# An antibody Fv against a Thermoplasmata cupin protein

Let us begin with an arginine. It sat in a loop of our target, a cupin domain-containing protein from Thermoplasmata, within reach of both chains of an antibody Fv. Every structure and outcome here was computed, with predicted complexes judged at their interface, and nothing was measured.

The target sequence: MKKVSLAEFEASMPEGTKGVEFRPLLAQNVNPPNFYLRVFDISPGGFTPRHTHDWEHEIFVVKGTGKISLSDRYETISEGDAIYVEPNELHQFLNDGTTLMRMICVVPKQKST

The starting Fv: VH: DVQLQESGPGLVKPSQSLSLTCTVTGYSITSGHYWNWIRQFPGNKLEWMGYINFIGFTFYNPSLKSRISITRDTSKNQFFLQLNSVTTEDTATYYCAIIGKRLNYWGQGTLVTVSA VL: DIVLTQSPTIMSVSPGEKVTLTCSASSSISSSNLYWYQQKPGSSPKVWIYSGSNLASGVPARFSGSGSGTSYSLTISSMEAEDAASYFCLQIHNNHDTFGGGTKLELK

Modelled complex:
Amino acid sequence: MKKVSLAEFEASMPEGTKGVEFRPLLAQNVNPPNFYLRVFDISPGGFTPRHTHDWEHEIFVVKGTGKISLSDRYETISEGDAIYVEPNELHQFLNDGTTLMRMICVVPKQKST
Amino acid sequence: DVQLQESGPGLVKPSQSLSLTCTVTGYSITSGHYWNWIRQFPGNKLEWMGYINFIGFTFYNPSLKSRISITRDTSKNQFFLQLNSVTTEDTATYYCAIIGKRLNYWGQGTLVTVSA
Amino acid sequence: DIVLTQSPTIMSVSPGEKVTLTCSASSSISSSNLYWYQQKPGSSPKVWIYSGSNLASGVPARFSGSGSGTSYSLTISSMEAEDAASYFCLQIHNNHDTFGGGTKLELK
């Protein structure tokens, strides 16, 4: 068993973001066989990159409220919502509120070498 | 049926600011989409300039540094381009558009000439 | 940032010939992020191929798109006069949308 604490993990700010703190809590540091678990903190006015990729996201909103923008629509997301982003679906997460939005994001392990 | 139309001065002097308006009909700019400015230079090269999205967030091409500004007036269903400190190299046809869709959402384009 | 390179800048082909237009990316991209636009003189660009290989509405079946990684192609199986136009590739990624330099396709 391996435990990683959010508060002790140093965040990074990925390219193409604004106001995002990214913490890959269960990723290369524990080398899991199938999935990475990552946490995004998105400050008010902040956003993730607007992009597509050939893998899915499974997302749970831990706290706060914001939006997910898709190719042809958007939806409000808030605490307690689970969100599935399809492979190759154009998406961006946006915090248009006044408080921090925290999301857990699970993705498949990437074969990047 | 979404329609986009550019308007503004066709001639701008060097060192001044270029200001354009995109008027959108048939869809509210606050209901969805990312609303882009794109320009096409003499010789046909296209350059994405930036967007303002349905909630008013902006993102700009880094090559335009801090001389670009995109704003909107939601009561008129319009969004705007301002490009400061222009040179003759900014002479282009300017389009407002929604890109990355399976359907076409481009204005007709407006030529802006930067000349003394 | 990702640079998209299209070569040649001008291509002349005879009616009925197979045409292959190329778009090379400076680093690997997902094919779902790649689009092709057709532009005729006096008109704005029109989406021709979206999300890699999907033909836009009204695009003739003689057109196809393919590619992965850094190398992408638009193919016309048999050149027709109405296909003479400029063709641009576009990628949408990380809020840094990039057009290729374009290829002008001419009827010989």

Numbering runs sequentially along each chain. Antibody residues carry VH or VL, and unprefixed residues are the target's.

Our arginine was R50. VH Y34 rested against it, VL N94 bonded to its backbone, and the like-charged VH K101 lay close by. CDR-H2 covered F47, Y74 and L94, while CDR-L1 met T52 and N88. This design was our first baseline.

## VL D97E

With VL D97E, predicted affinity rose sharply. The CDR-L3 aspartate had made no lasting target contact, whereas glutamate formed a salt bridge with R50, probably because its extra methylene brought the charge within reach. VH Y51 also engaged R50. This variant became the baseline.

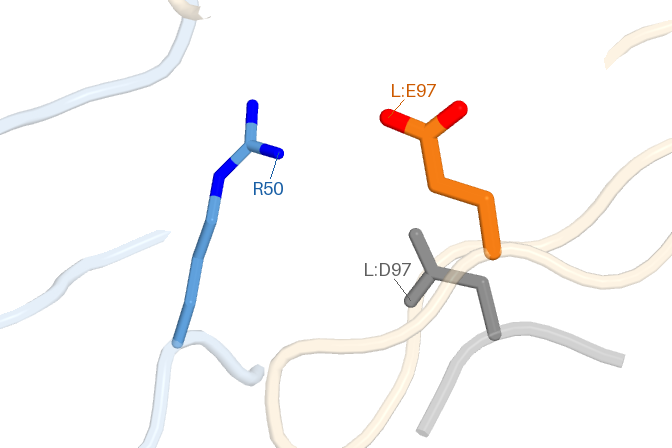
VL D97E is shown beside R50, with the old side chain gray, the new one orange and the target blue. Throughout, dashed lines are the polar contacts of just the one model drawn; only those that persist from model to model count as bonds in the text.

## VH S31G and VH Y51V

Pairing VH S31G with VH Y51V raised predicted affinity again. In CDR-H1, glycine only grazed Y74, as serine had. In CDR-H2, valine gave up the tyrosine's hydrogen bond and packing with R50, while elsewhere the VH L103 backbone gained a bond to D72. These contacts did not clearly explain the gain. Both substitutions were carried forward.

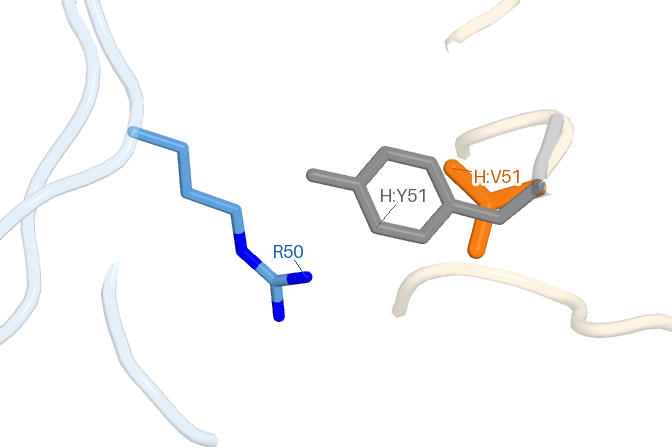
VH Y51V is shown with R50.

## VH H33G and VL N33V

Predicted affinity rose with VH H33G and VL N33V. Glycine surrendered the histidine's hold on D72, and VH R102 and VH L103 of CDR-H3 made new contacts there, perhaps using the vacated space. In CDR-L1, valine traded the asparagine's hydrogen bond to T52 for nonpolar contact with L90. Either could have helped, and both joined the baseline.

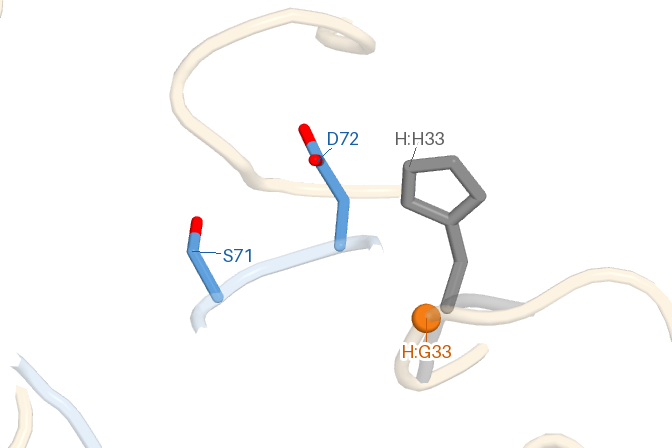
VH H33G is shown with S71 and D72.

## VH G33R and VH Y34D

VH G33R with VH Y34D brought a steep fall in predicted affinity. Arginine bonded to the D72 backbone, and aspartate gained a salt bridge with R50 and a hydrogen bond to Y74. But the tyrosine's bonds to S69 and Q92 vanished, and VH F54 left S69 and L94. The new polar contacts apparently could not compensate, so the baseline stayed.

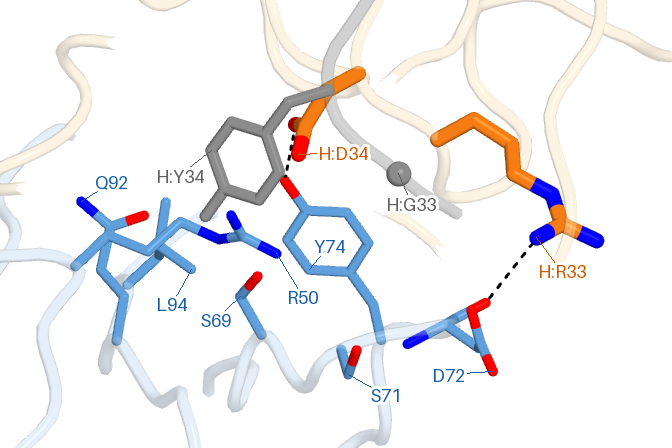
VH G33R and VH Y34D are shown with R50, S69, D72, Y74 and Q92.

## VH F54Q and VH I55Y

Predicted affinity fell heavily with VH F54Q and VH I55Y in CDR-H2. Phenylalanine had spanned K67, S69, Y74 and L94, but glutamine kept only Y74. The new tyrosine covered K67, Y74 and L94 and lost the isoleucine's contact with D96. CDR-H3 also lost bonds to S71 and D72. A ring one position along seemed a poor replacement, and the pair was dropped.

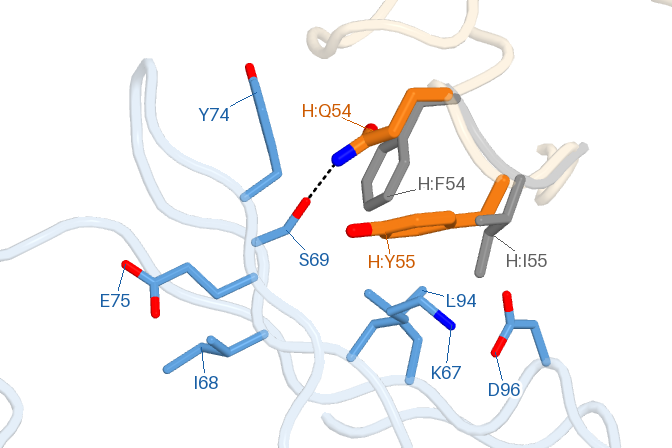
VH F54Q and VH I55Y are shown with K67, S69, Y74, L94 and D96.

## VH Y34L

On its own, VH Y34L caused a large fall in predicted affinity. Leucine still lay against R50 but, lacking a hydroxyl, could not bond to S69 or Q92. VH F54 also slipped off K67 and L94. This position appeared to need tyrosine's reach and polar tip, so the baseline kept it.

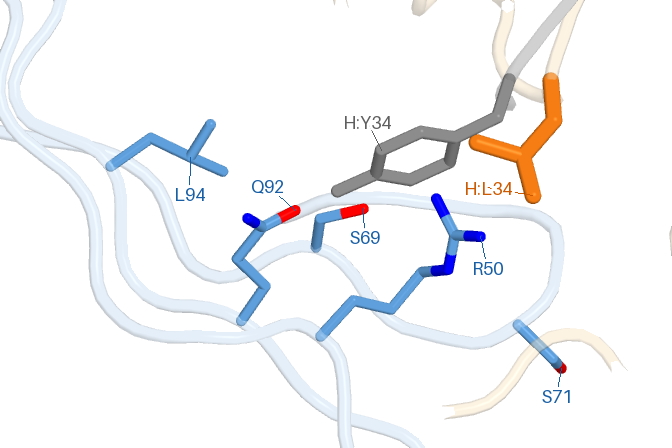
VH Y34L is shown with R50, S69 and Q92.

## VL S30A and VL S32T

VL S30A and VL S32T left predicted affinity essentially unchanged. Alanine stayed against T52 but lost the serine's contacts with N88, while threonine preserved the neighbouring bond to the N88 backbone. This CDR-L1 edge seemed tolerant of small side chains. Neither substitution was kept.

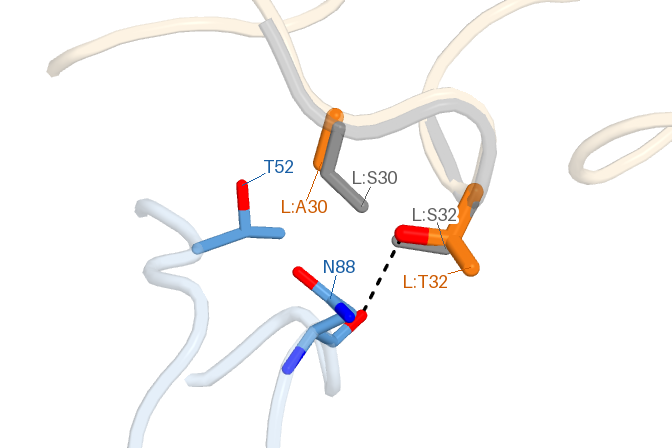
VL S30A and VL S32T are shown with T52 and N88.

## VL N94G and VL N95S

In CDR-L3, VL N94G and VL N95S sent predicted affinity far down. Glycine retained the backbone bond to R50. The asparagine at VL 95, however, had tied together Q92 and the backbones of G16 and R50, and the shorter serine merely brushed G16. Losing that network plausibly hurt, although glycine's flexibility may have contributed. The baseline held.

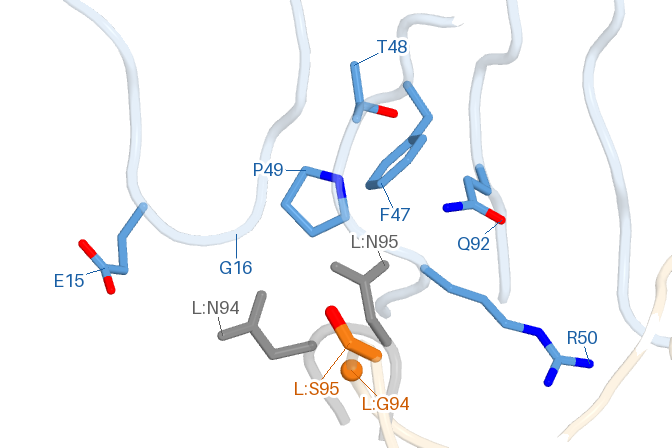
VL N94G and VL N95S are shown with G16, R50 and Q92.

## VH I55V and VH F59M

Predicted affinity held level with VH I55V and VH F59M. Valine exchanged L94 for K67 while staying against D96, and methionine covered F47, as phenylalanine had, and reached Q92. Both remained hydrophobic, which may explain the tolerance. We kept the baseline.

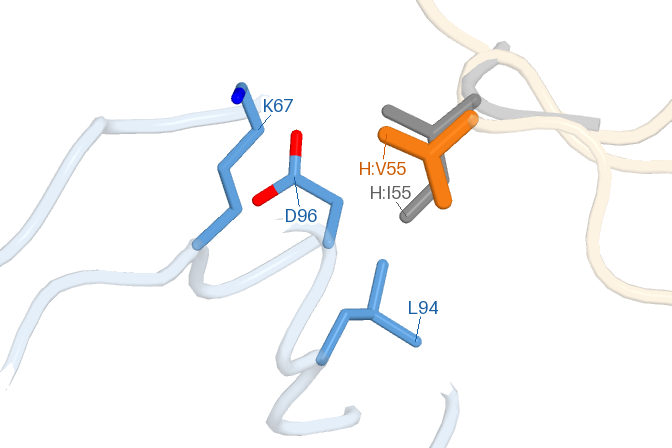
VH I55V is shown with K67, L94 and D96.

## VH G32K and VL S30H

A large fall in predicted affinity followed VH G32K and VL S30H. Where glycine had scarcely met the target, lysine pressed against D72 and Y74 and bonded to the D72 backbone. Histidine kept the bond to N88 but lost T52. VH F54 and VH K101 also shed contacts, suggesting that added bulk displaced neighbouring loops. Both were discarded.

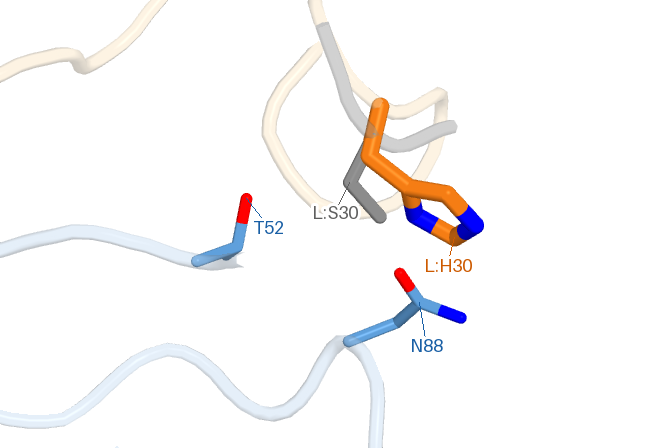
VL S30H is shown with T52 and N88.

## VH N53M and VL N94G

Combining VH N53M with VL N94G made predicted affinity fall steeply. Methionine settled against Q92 and L94, which asparagine had only skimmed, and glycine again kept the backbone bond to R50. Yet VL contacts with N88 and L90 were lost. Glycine had now featured in two large falls, but never alone, so its role remained uncertain. The baseline stood.

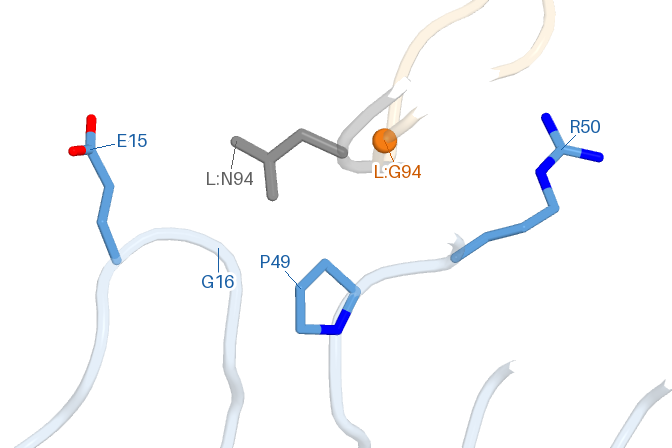
VL N94G is shown with G16, P49 and R50.

## VH G31Y and VL N95V

Predicted affinity fell a long way with VH G31Y and VL N95V. Tyrosine, for all its size, hardly reached Y74. Valine leaned on R50 but made none of the asparagine's hydrogen bonds, the likelier source of the loss. Neither was carried forward.

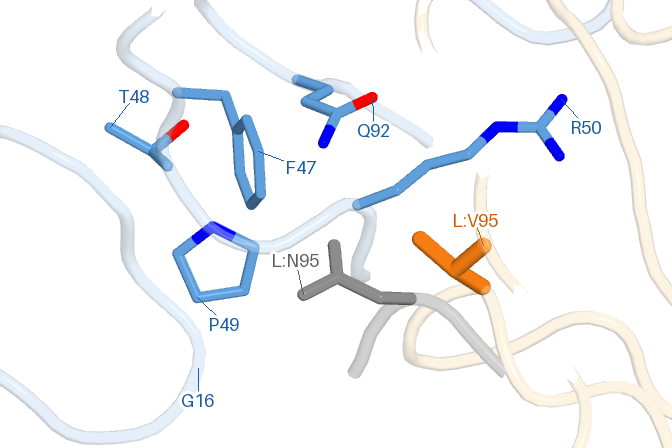
VL N95V is shown with G16, R50 and Q92.

## VH F59K and VL S32N

VH F59K and VL S32N produced a sharp fall in predicted affinity. Asparagine preserved the serine's bond to the N88 backbone, but lysine abandoned F47, and CDR-H3 loosened its grip on D72. Since methionine had been tolerated at VH 59, a charge beside that aromatic ring was the natural suspect. The baseline remained.

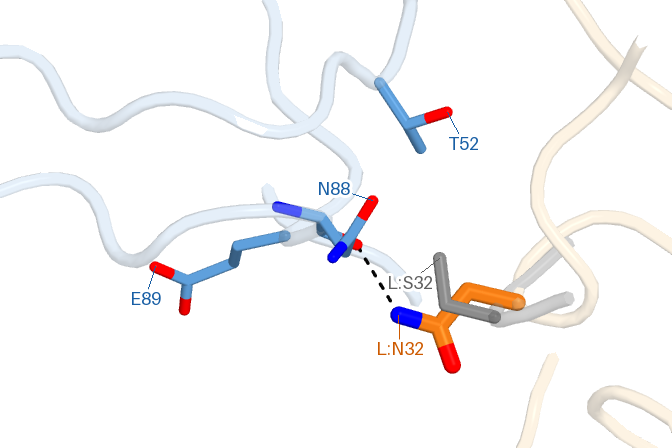
VL S32N is shown with T52 and N88.

## VL N94Y and VL N95D

With VL N94Y and VL N95D, predicted affinity fell. Tyrosine maintained the backbone bond to R50, but aspartate made only glancing contact with G16, P49 and R50. It resembles asparagine in shape yet lacks the amide's hydrogen-bond donor, which probably mattered. The pair was set aside.

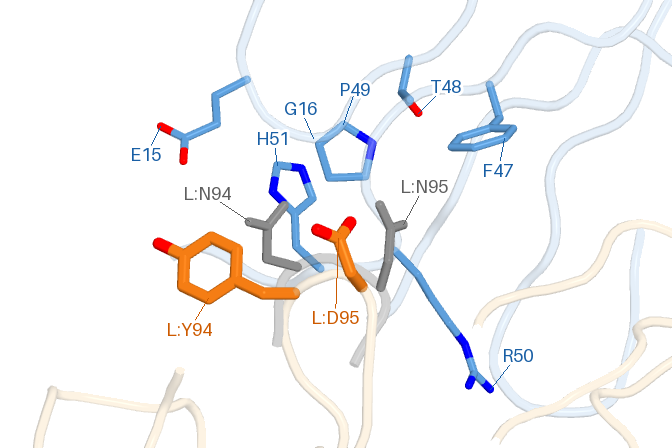
VL N94Y and VL N95D are shown with G16, P49 and R50.

## VL N95M

VL N95M alone made predicted affinity fall. Methionine nestled against G16, F47, P49 and R50 and kept the backbone-to-backbone bond, but the amide's bonds were gone. As with every replacement here, VL I92 also left R50. Broader packing seemingly could not repay those losses, so asparagine stayed.

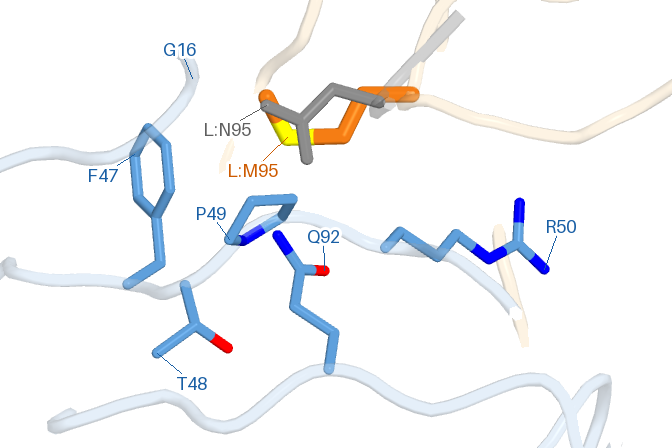
VL N95M is shown with G16, F47, P49, R50 and Q92.

## VH I55E and VL S30N

Predicted affinity fell with VH I55E and VL S30N. Asparagine reproduced the serine's contacts with T52 and N88. Glutamate gained a salt bridge with K67, but left L94 and placed its charge near D96, where repulsion may have outweighed the gain. The baseline was unchanged.

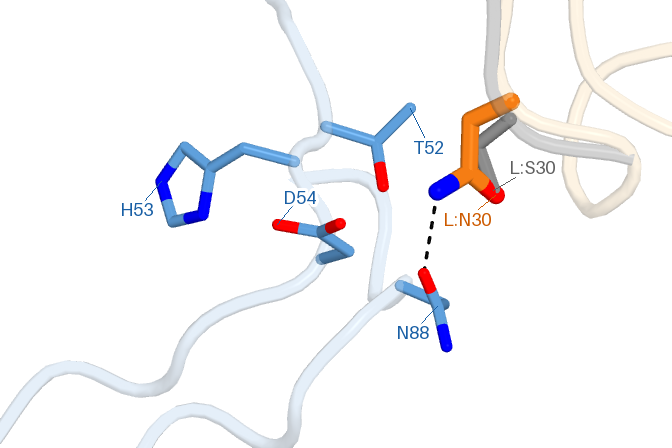
VL S30N is shown with T52 and N88.

## What this target wanted

The best design carried VH S31G, VH H33G, VH Y51V, VL N33V and VL D97E. Its predicted affinity was far above the start's, and its interface was modelled with confidence.

Its sequence: VH: DVQLQESGPGLVKPSQSLSLTCTVTGYSITGGGYWNWIRQFPGNKLEWMGVINFIGFTFYNPSLKSRISITRDTSKNQFFLQLNSVTTEDTATYYCAIIGKRLNYWGQGTLVTVSA VL: DIVLTQSPTIMSVSPGEKVTLTCSASSSISSSVLYWYQQKPGSSPKVWIYSGSNLASGVPARFSGSGSGTSYSLTISSMEAEDAASYFCLQIHNNHETFGGGTKLELK

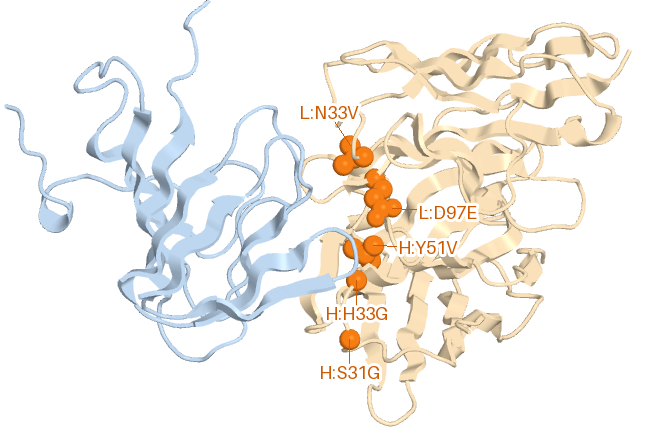
The whole final complex is shown with the target pale blue, the binder pale orange and the changed side chains as orange spheres.

So we return to R50. The predictions favored a glutamate at VL 97 to reach its charge, asparagine at VL 95 to link its backbone with G16 and Q92, and tyrosine at VH 34 to lie against it while bonding to S69 and Q92.

On evidence from paired substitutions, they also favored an aromatic ring at VH 54 over Y74 and L94, hydrophobic side chains at VH 55 and VH 59, and valine at VL 33 against L90. Glycines at VH 31 to 33 accompanied CDR-H3's hold on D72, including a salt bridge from VH R102.

What the predictions discouraged was bulk in that glycine stretch, charge at the hydrophobic CDR-H2 positions, and trading the hydrogen bonds of VH Y34 or VL N95 for nonpolar contact.